Reading an antibody interface on a plasmid stabilization protein

An arginine on one of the target's helices is held by both antibody chains at once: the heavy chain offers it backbone hydrogen bonds, and the light chain an opposite charge. The target is a plasmid stabilization protein from Flavobacterium sp., and the binder is an antibody Fv. Every structure and every effect on binding described here is calculated, with nothing measured.

Target sequence: MEIIFMNSYLRALKKIKNADLILDLNKAIENVENAVTFSEILNVKKLSGFSNCYRIKVNNYRIGLVLDNNVITFVQFEHRKDIYKKFP

Starting antibody: VH: EVQLVESGGGLIQPGGSLRLSCVVSGFFDSLDVFSWIRQAPGKGLEWVSVIPLLDRASYADSVKGRFTISRDSSQNTLYLQMNSLRAEDTAVYYCARMEDSGLAWGQGTLVTVSS VL: DIQMTQSPSPLSASVGDRVTITCQASQDISNDLNWYQQKPGKAPKLLIHDASSLEAGVPSRFSGSGSGTDFTFTISSLQPEDIATYYCQQDYIVPVTFGGGTKVEIK

The predicted pose of the binder on its target:
Amino acid sequence: MEIIFMNSYLRALKKIKNADLILDLNKAIENVENAVTFSEILNVKKLSGFSNCYRIKVNNYRIGLVLDNNVITFVQFEHRKDIYKKFP
Amino acid sequence: EVQLVESGGGLIQPGGSLRLSCVVSGFFDSLDVFSWIRQAPGKGLEWVSVIPLLDRASYADSVKGRFTISRDSSQNTLYLQMNSLRAEDTAVYYCARMEDSGLAWGQGTLVTVSS
Amino acid sequence: DIQMTQSPSPLSASVGDRVTITCQASQDISNDLNWYQQKPGKAPKLLIHDASSLEAGVPSRFSGSGSGTDFTFTISSLQPEDIATYYCQQDYIVPVTFGGGTKVEIK
């Protein structure tokens, strides 16, 4: 699927120091890139109360996604306890 | 404070190749996000390429397939390999690093593509 | 890609004048808009980030405002050293994109 990165997402990634988390993050992004349809994306959940907002679980972290016109925008990356303070 | 120093620009014939280097002083993290941005003489700023985390490089359509961005963290150096150069690639090429706010810029290196 | 439309270009003004430059984004970018100053032969210098936040060491005569799609950059009293080209830059999504620039000259 086509992907777009928000700079908020990229700035959040710059703070990662854990090598294992980086590897798991890469696998999650590859899964989105290689998926032909949205249903093929692993560990994804739709956010209640929002029409096009989703999250992907990566260890104790969450990737905030927006789906629009078959394009996935990576919006935010945060620890599971903090993600919903910043996303959506 | 970060400093970025580009080099490798020069005069080249159309169809030729050049490799630009950007040496980064200070802290160089494998997670840093780097870009190449160019400016043709008398023209505005144009994004060329970005290399974020995990080396998922992206390119402007005008250079895709001809240019390759890469980095060597052991030498604190960002690269732009430019192949099949065209006259419209003539520009000052800046390397830039994403900061918490905006970009940190190098001084630029001039690439002139002319027969 | 997000298109950034900047006006006027060029701009001619006298020392002491108020100078206003506008920038329009092709979509809502929240406040993720930066302003750069570029002097001939130099790299761009960040003046304002997040639409209105002044970088450290930047004179207070520079200001910015706006959110969403419409943004404004102001020099309250133009000085001779402010002769430069000014660019807006969206900082919302990859790739970052720039306005066409506004060359400010003293008449």

Antibody residues carry H: or L: for the heavy or light chain and are numbered sequentially along each, not by an antibody convention. Unprefixed residues belong to the target. The arginine is Arg11, which shares a helical stretch with Asn7, Leu10, Leu13 and Lys14. A strand carries Ile3 to Met6, and another helix presents Ile22, Leu25, Asn26, Ile29 and Glu33. Each mutant is compared with the parent, the best design so far.

We begin with H:L53F and H:M98W. In CDR-H2, H:Leu53 rests against Leu13. In CDR-H3, H:Met98 lies along Asn7, Leu10 and Arg11, and its backbone hydrogen-bonds to Lys14. The pair is predicted to be very harmful. No reliable binding pose emerges, so we can only guess that one or both rings are too bulky.

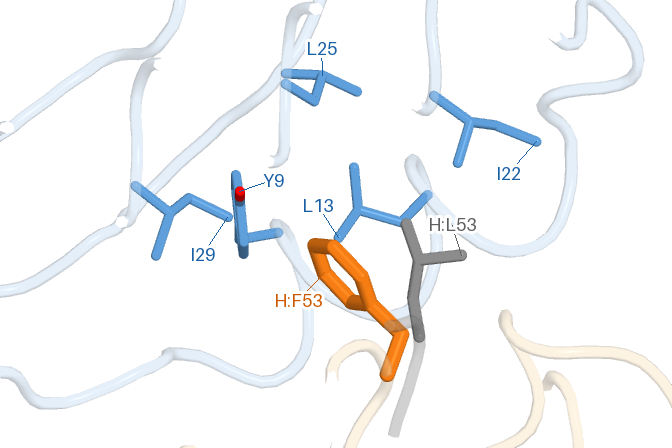
H:L53F near Tyr9, Leu13, Ile22, Leu25 and Ile29, with the old side chain gray, the new one orange and target residues blue. Each close-up shows one of several predicted models, with close polar atoms joined by dashes; the text goes by what most predictions agree on, which may be fewer bonds.

H:E99Y and L:V94I alter residues that bond through their backbones, H:Glu99 to Arg11 and L:Val94, in CDR-L3, to the backbone of Phe5. Again the prediction is severe harm, with no trustworthy pose. Larger side chains may crowd these close approaches, though neither can be singled out.

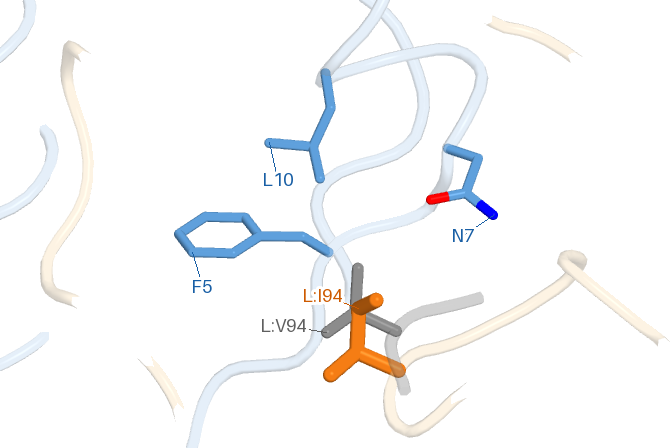
L:V94I near Phe5, Asn7 and Leu10, with the mutant overlaid on the parent's pose.

Now take H:D32T, H:R56K and H:M98F. H:Asp32 forms a salt bridge with Lys14, and H:Met98 lines the Arg11 helix. H:Arg56 hydrogen-bonds to Asn26, leans on Ile29 and pairs with Glu33. This mutant is predicted to be very harmful, and its placement is uncertain. Lysine keeps the charge but lacks arginine's broad hydrogen-bonding head, and a ring at H:98 is again suspect.

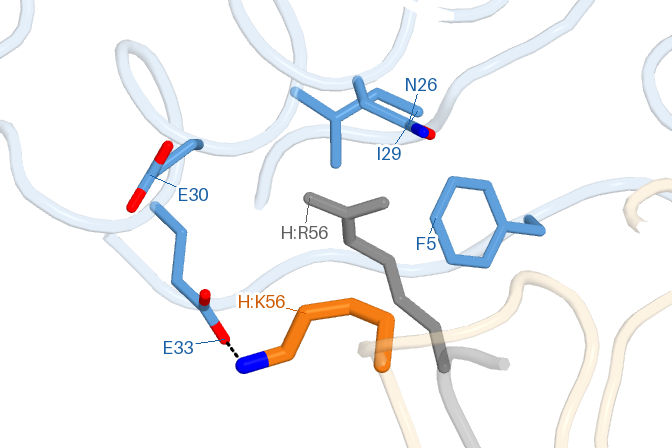
H:R56K beside Phe5, Asn26, Ile29, Glu30 and Glu33.

Another mutant combines H:L31I, H:L54F and H:E99Y. H:Leu31, in CDR-H1, touches Lys14, Ile16 and Ile22, H:Leu54 touches Ile22 and Asn26, and H:Glu99 bonds to Arg11. The combination is predicted to be harmful. Without a dependable pose, contacts explain nothing, although tyrosine at H:99 has now appeared in two setbacks.

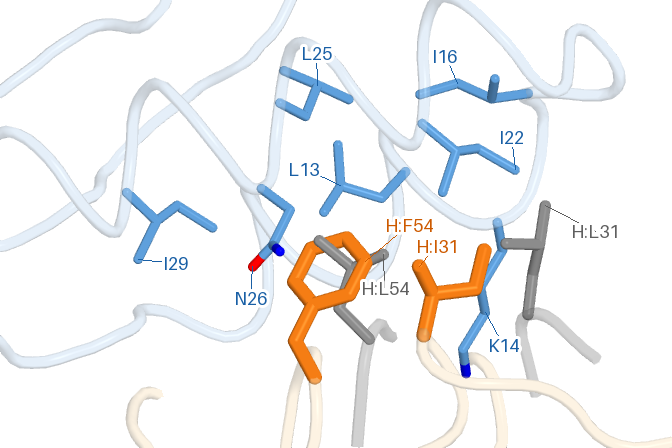
H:L54F and H:L31I among Leu13, Lys14, Ile16, Ile22, Asn26 and Ile29.

Consider H:L53P, H:L54F and L:Y92L. The two leucines meet Leu13, Ile22 and Asn26, while L:Tyr92 covers Met6 and bonds backbone to backbone with Asn7. Together they are predicted to be very helpful, and all three pass into the new parent. H:Pro53 reaches Leu10 as well as Leu13, H:Phe54 adds Leu25 and Ile29, and L:Leu92 keeps the old contacts. Proline may steady the loop while the ring covers more nonpolar surface, but their shares cannot be separated.

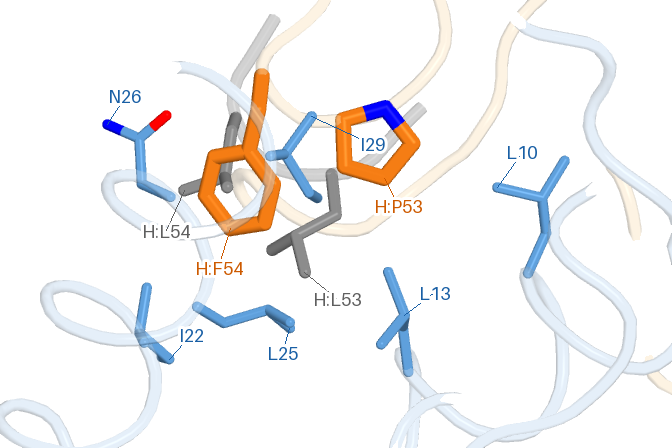
H:L54F and H:L53P against Leu10, Leu13, Ile22, Leu25, Asn26 and Ile29.

Next come H:L31F, H:R97K and L:L92I. In this parent H:Leu31 touches Ile16 and Ile22, H:Arg97 sits near the like charge of Lys14, and L:Leu92 meets Met6 and Asn7. The predicted effect is harmful. H:Phe31 adds Leu13 and Lys14, H:Lys97 makes no lasting contact, and L:Ile92 behaves like leucine. The H:Asp32 salt bridge to Lys14 disappears, a possible cost, but wider packing evidently does not guarantee a gain.

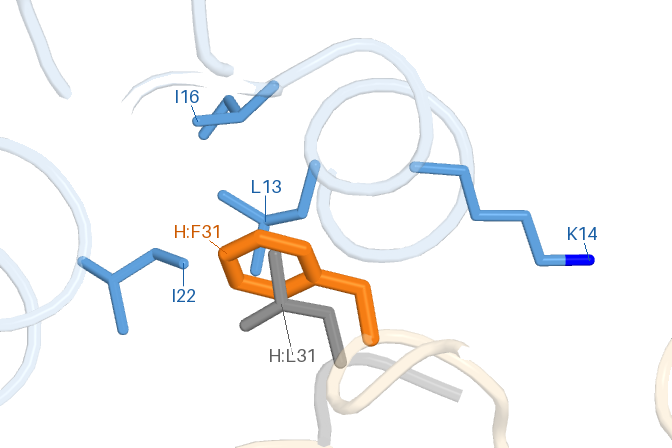
H:L31F beside Leu13, Lys14, Ile16 and Ile22.

With H:P52L, L:D32K and L:V94S, we replace a proline touching Phe5, an aspartate with no steady target contact, and the valine bonded to Phe5's backbone. The set is predicted to be helpful and is carried forward. H:Leu52 touches both Phe5 and Leu10, L:Ser94 keeps the backbone bond, and L:Lys32 stays clear of the target. Added packing or a smaller residue beside the strand may be responsible. The H:Asp32 salt bridge is lost here too, so it looks dispensable.

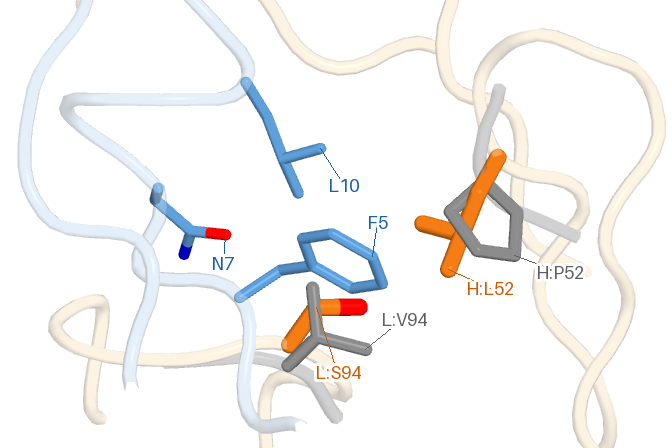
L:V94S and H:P52L near Phe5, Asn7 and Leu10.

L:L92Y and L:I93V both face the strand, where L:Leu92 meets Met6 and Asn7, and L:Ile93 meets Ile4 and Met6. These substitutions are predicted to be harmless but bring no gain, so the parent stays. The contacts persist, suggesting some freedom in side-chain size here.

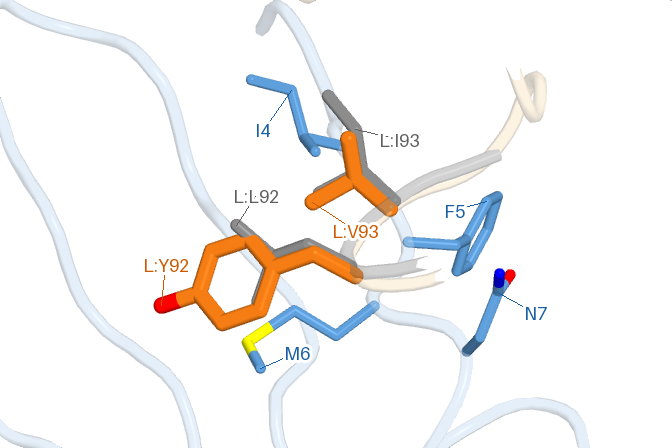
L:I93V and L:L92Y along Ile4, Phe5, Met6 and Asn7.

Turn to H:F54L, H:M98R and L:S94V. H:Phe54 spans Ile22, Leu25, Asn26 and Ile29, H:Met98 lines Asn7, Leu10 and Arg11, and L:Ser94 bonds to Phe5. Harm is the predicted result. H:Leu54 retains only Asn26, while L:Val94 keeps its backbone bond. H:Arg98 hydrogen-bonds to Asn7 but gives up Leu10 and brings positive charge close to Arg11, which loses its bond to H:Glu99. Repulsion is a plausible contributor.

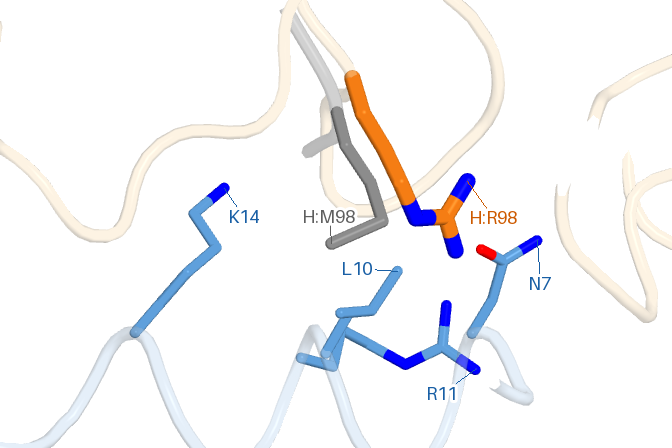
H:M98R beside Asn7, Leu10, Arg11 and Lys14.

H:F27M and L:V96I change residues that only graze Lys17 and Asn7, respectively. The pair is predicted to be harmless, with no benefit, and is not kept. Both replacements remain just as marginal, which probably explains the indifference.

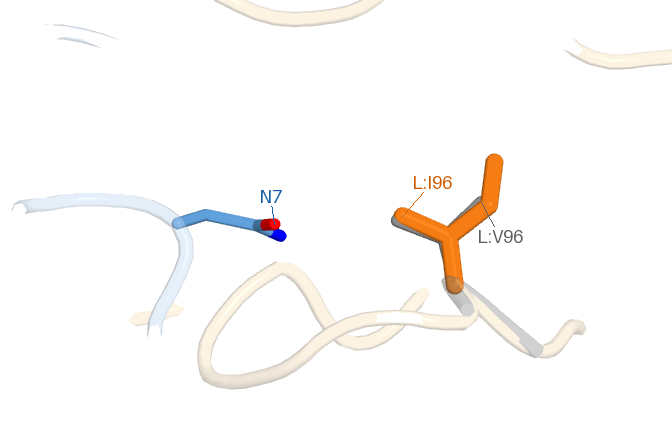
L:V96I next to Asn7.

In H:E99D with L:L92N, the old residues bond through their backbones to Arg11 and Asn7, and the leucine also covers Met6. The prediction is neutral, leaving the parent in place. Both bonds survive, although L:Asn92 lets go of Met6. The backbone at L:92 seems to matter more than its packing.

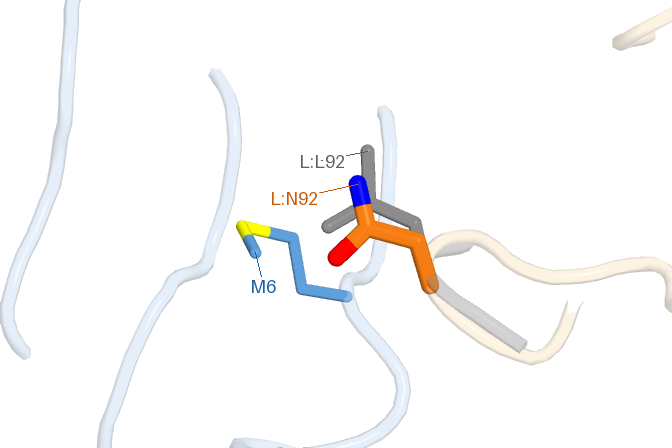
L:L92N next to Met6.

Now combine H:F27V, H:S101P and L:D91L. H:Phe27 brushes Lys17 and H:Ser101 brushes Arg11. L:Asp91 hydrogen-bonds to Asn7 through both backbone and side chain, and forms the salt bridge with Arg11. This mutant is predicted to be harmful. H:Val27 loses touch, and a backbone bond to Arg11 shifts from H:Asp100 to H:Pro101. L:Leu91 keeps only its backbone bond, so losing the carboxylate is the likeliest cost.

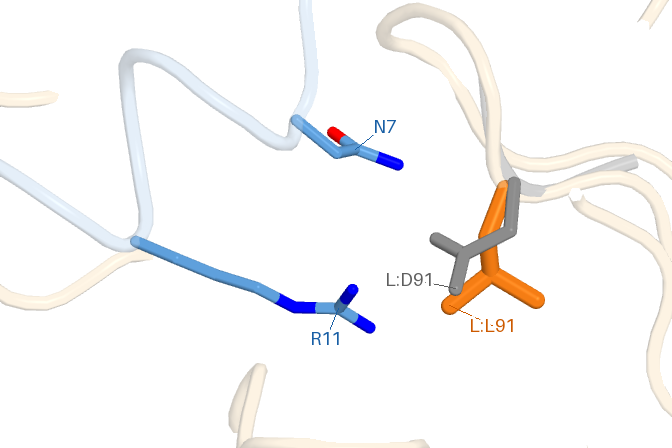
L:D91L beside Asn7 and Arg11.

H:F54L returns with H:S101K, replacing the ring that spans Ile22 to Ile29 and the serine at the edge of Arg11. They are predicted to be harmless, and the parent is unchanged. H:Leu54 touches only Leu25 and Asn26, and H:Lys101 has no stable contact. The ring thus appears optional, which hints that H:Pro53 mattered in the earlier large gain.

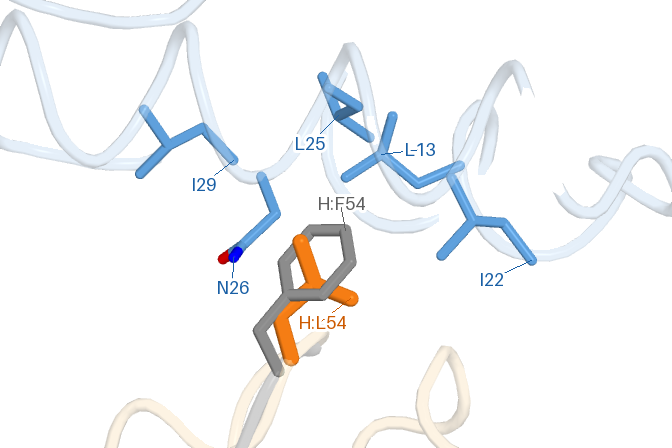
H:F54L facing Leu13, Ile22, Leu25, Asn26 and Ile29.

Take H:L31Q, L:L92T and L:S94V. H:Leu31 now touches just Ile22, L:Leu92 meets Met6 and Asn7, and L:Ser94 bonds to Phe5. The trio is predicted to be harmful. H:Gln31 still touches Ile22, both backbone bonds remain, and L:Thr92 loses Met6, as asparagine did harmlessly. Salt bridges even return, from H:Asp29 to Lys17 and H:Asp32 to Lys14. The contacts give no clear cause, though both mutants restoring L:Val94 fare worse.

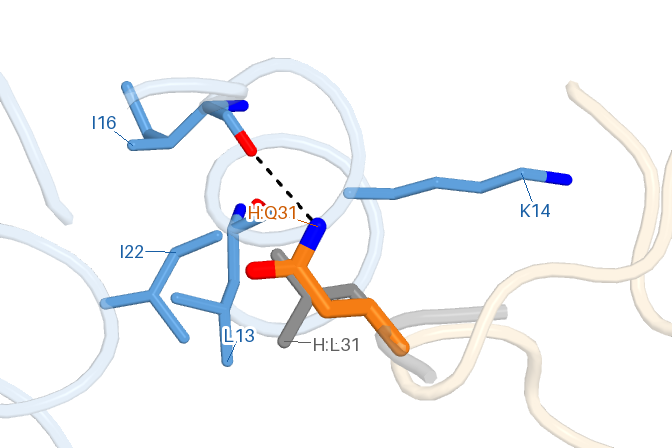
H:L31Q near Leu13, Lys14, Ile16 and Ile22.

H:M98E, H:G102L and L:L92Q replace the methionine along Asn7, Leu10 and Arg11, a glycine skimming Arg11, and the leucine over Met6. Great harm is predicted. L:Gln92 preserves the contacts and H:Leu102 makes none steadily, but H:Glu98 keeps only the backbone bond to Lys14. Arg11 gains a bond to H:Ser101 while losing those to H:Glu99 and H:Asp100, and it now lies near the like-charged L:Lys32. Probably H:98 needs nonpolar packing more than an opposite charge, though replacing glycine may also distort the loop.

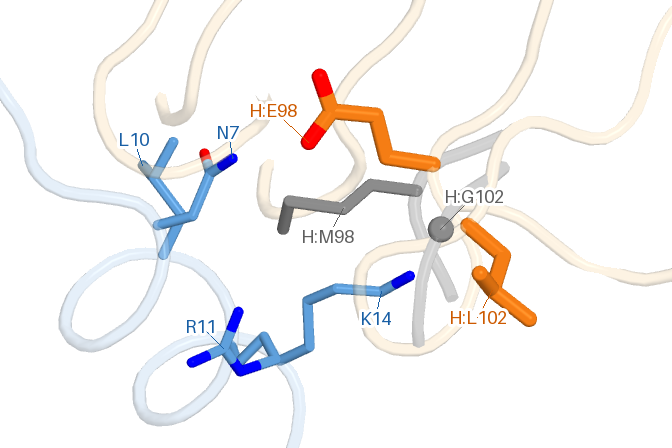
H:M98E and H:G102L around Asn7, Leu10, Arg11 and Lys14.

H:L31W and H:F54D alter two residues that share Ile22, the phenylalanine also covering Leu25, Asn26 and Ile29. Overall the pair is predicted to be harmless, without displacing the parent. H:Trp31 spreads over Leu13, Lys14, Lys17, Asn18, Ile22 and Leu25, while H:Asp54 touches only Asn26. The salt bridges to Lys14 and Lys17 return, but H:Arg56 loses its Asn26 bond. Gains around one loop may offset losses around the other.

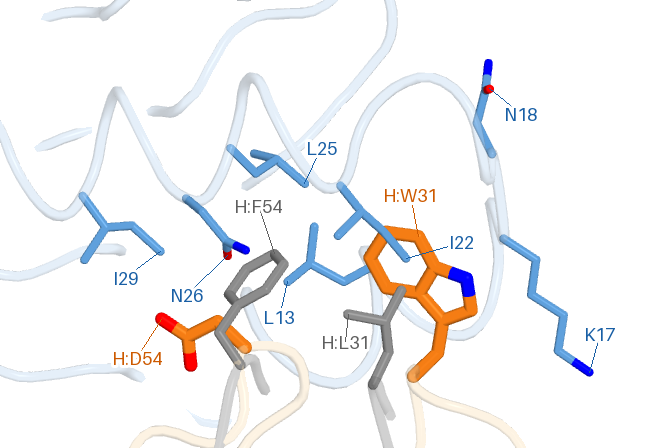
H:L31W and H:F54D among Leu13, Lys17, Asn18, Ile22, Leu25, Asn26 and Ile29.

Consider H:R56L, H:D100S and L:D91K. H:Arg56 engages Asn26, Ile29 and Glu33, H:Asp100 bonds to Arg11 through its backbone, and L:Asp91 holds Asn7 and Arg11. This combination is predicted to be very harmful. H:Leu56 touches only Phe5, H:Ser100 scarcely reaches Arg11, and L:Lys91 keeps just its backbone bond to Asn7. Arg11 also loses H:Leu98's neighbor H:Glu99 as a bonding partner. Removing both salt bridges and loosening CDR-H3 probably explains the drop.

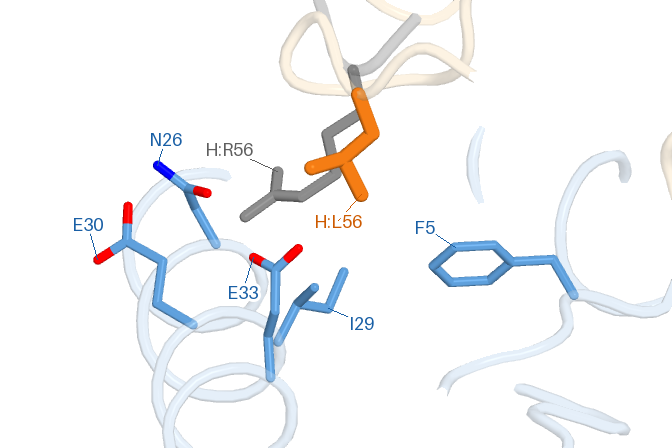
H:R56L near Phe5, Asn26, Ile29, Glu30 and Glu33.

H:S58R and H:M98L change a CDR-H2 serine with no steady contact and the methionine lining Asn7, Leu10 and Arg11. The pair is predicted to be helpful and is kept. H:Leu98 preserves all of methionine's contacts, while H:Arg58 just reaches Ile3. Elsewhere, L:Ser94 gains a hydrogen bond to Asn7, H:Arg56 meets Phe5 and H:Leu31 meets Lys14, although H:Leu52 leaves Leu10. Leucine may fill the same space with less flexibility to lose, but neither substitution is tested alone.

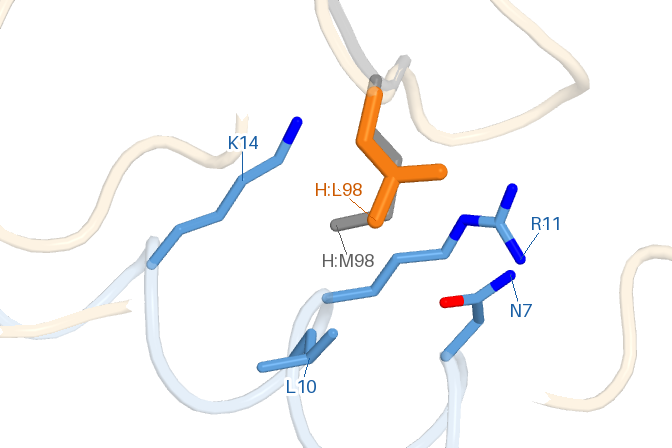
H:M98L against Asn7, Leu10, Arg11 and Lys14.

This last mutant is the best design overall, predicted to be far better than the start and to have a confident interface. It carries H:P52L, H:L53P, H:L54F, H:S58R, H:M98L, L:D32K, L:Y92L and L:V94S.

Final antibody: VH: EVQLVESGGGLIQPGGSLRLSCVVSGFFDSLDVFSWIRQAPGKGLEWVSVILPFDRARYADSVKGRFTISRDSSQNTLYLQMNSLRAEDTAVYYCARLEDSGLAWGQGTLVTVSS VL: DIQMTQSPSPLSASVGDRVTITCQASQDISNKLNWYQQKPGKAPKLLIHDASSLEAGVPSRFSGSGSGTDFTFTISSLQPEDIATYYCQQDLISPVTFGGGTKVEIK

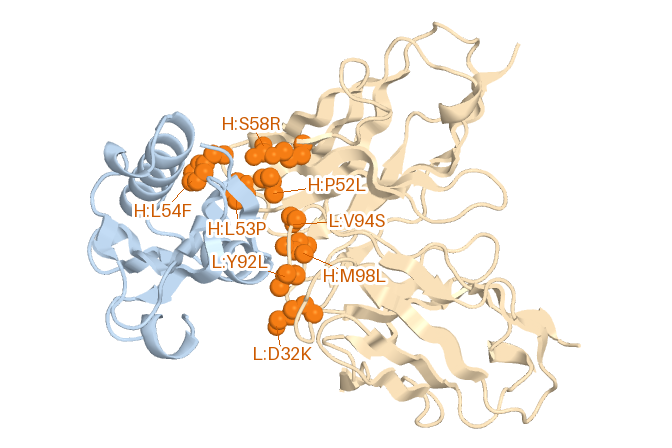
The final complex, with the target pale blue, the antibody pale orange and side chains that differ from the start as orange spheres.

What does this target want? Since the substitutions come in groups, the lessons are inferences. Around Asn7, Leu10 and Arg11, the predictions favor a medium-sized aliphatic residue at H:98, aspartate at L:91, and a CDR-H3 whose backbone at H:99 and H:100 can bond to Arg11. They favor compact proline at H:53 against Leu10 and Leu13, and arginine at H:56 to reach Asn26 and Glu33. Along the strand, they favor backbone bonds from L:92 and L:94, with a small polar serine at L:94 and aliphatic side chains at L:93 and H:52.

The predictions allow more freedom at L:92 and H:54, though nonpolar cover for Ile22 from H:31 or H:54 persists in the better designs. Salt bridges to Lys14 and Lys17 appear optional. They argue against rings or charges at H:98, tyrosine at H:99, a ring at H:53, and any loss of the charged partners for Arg11 and Glu33.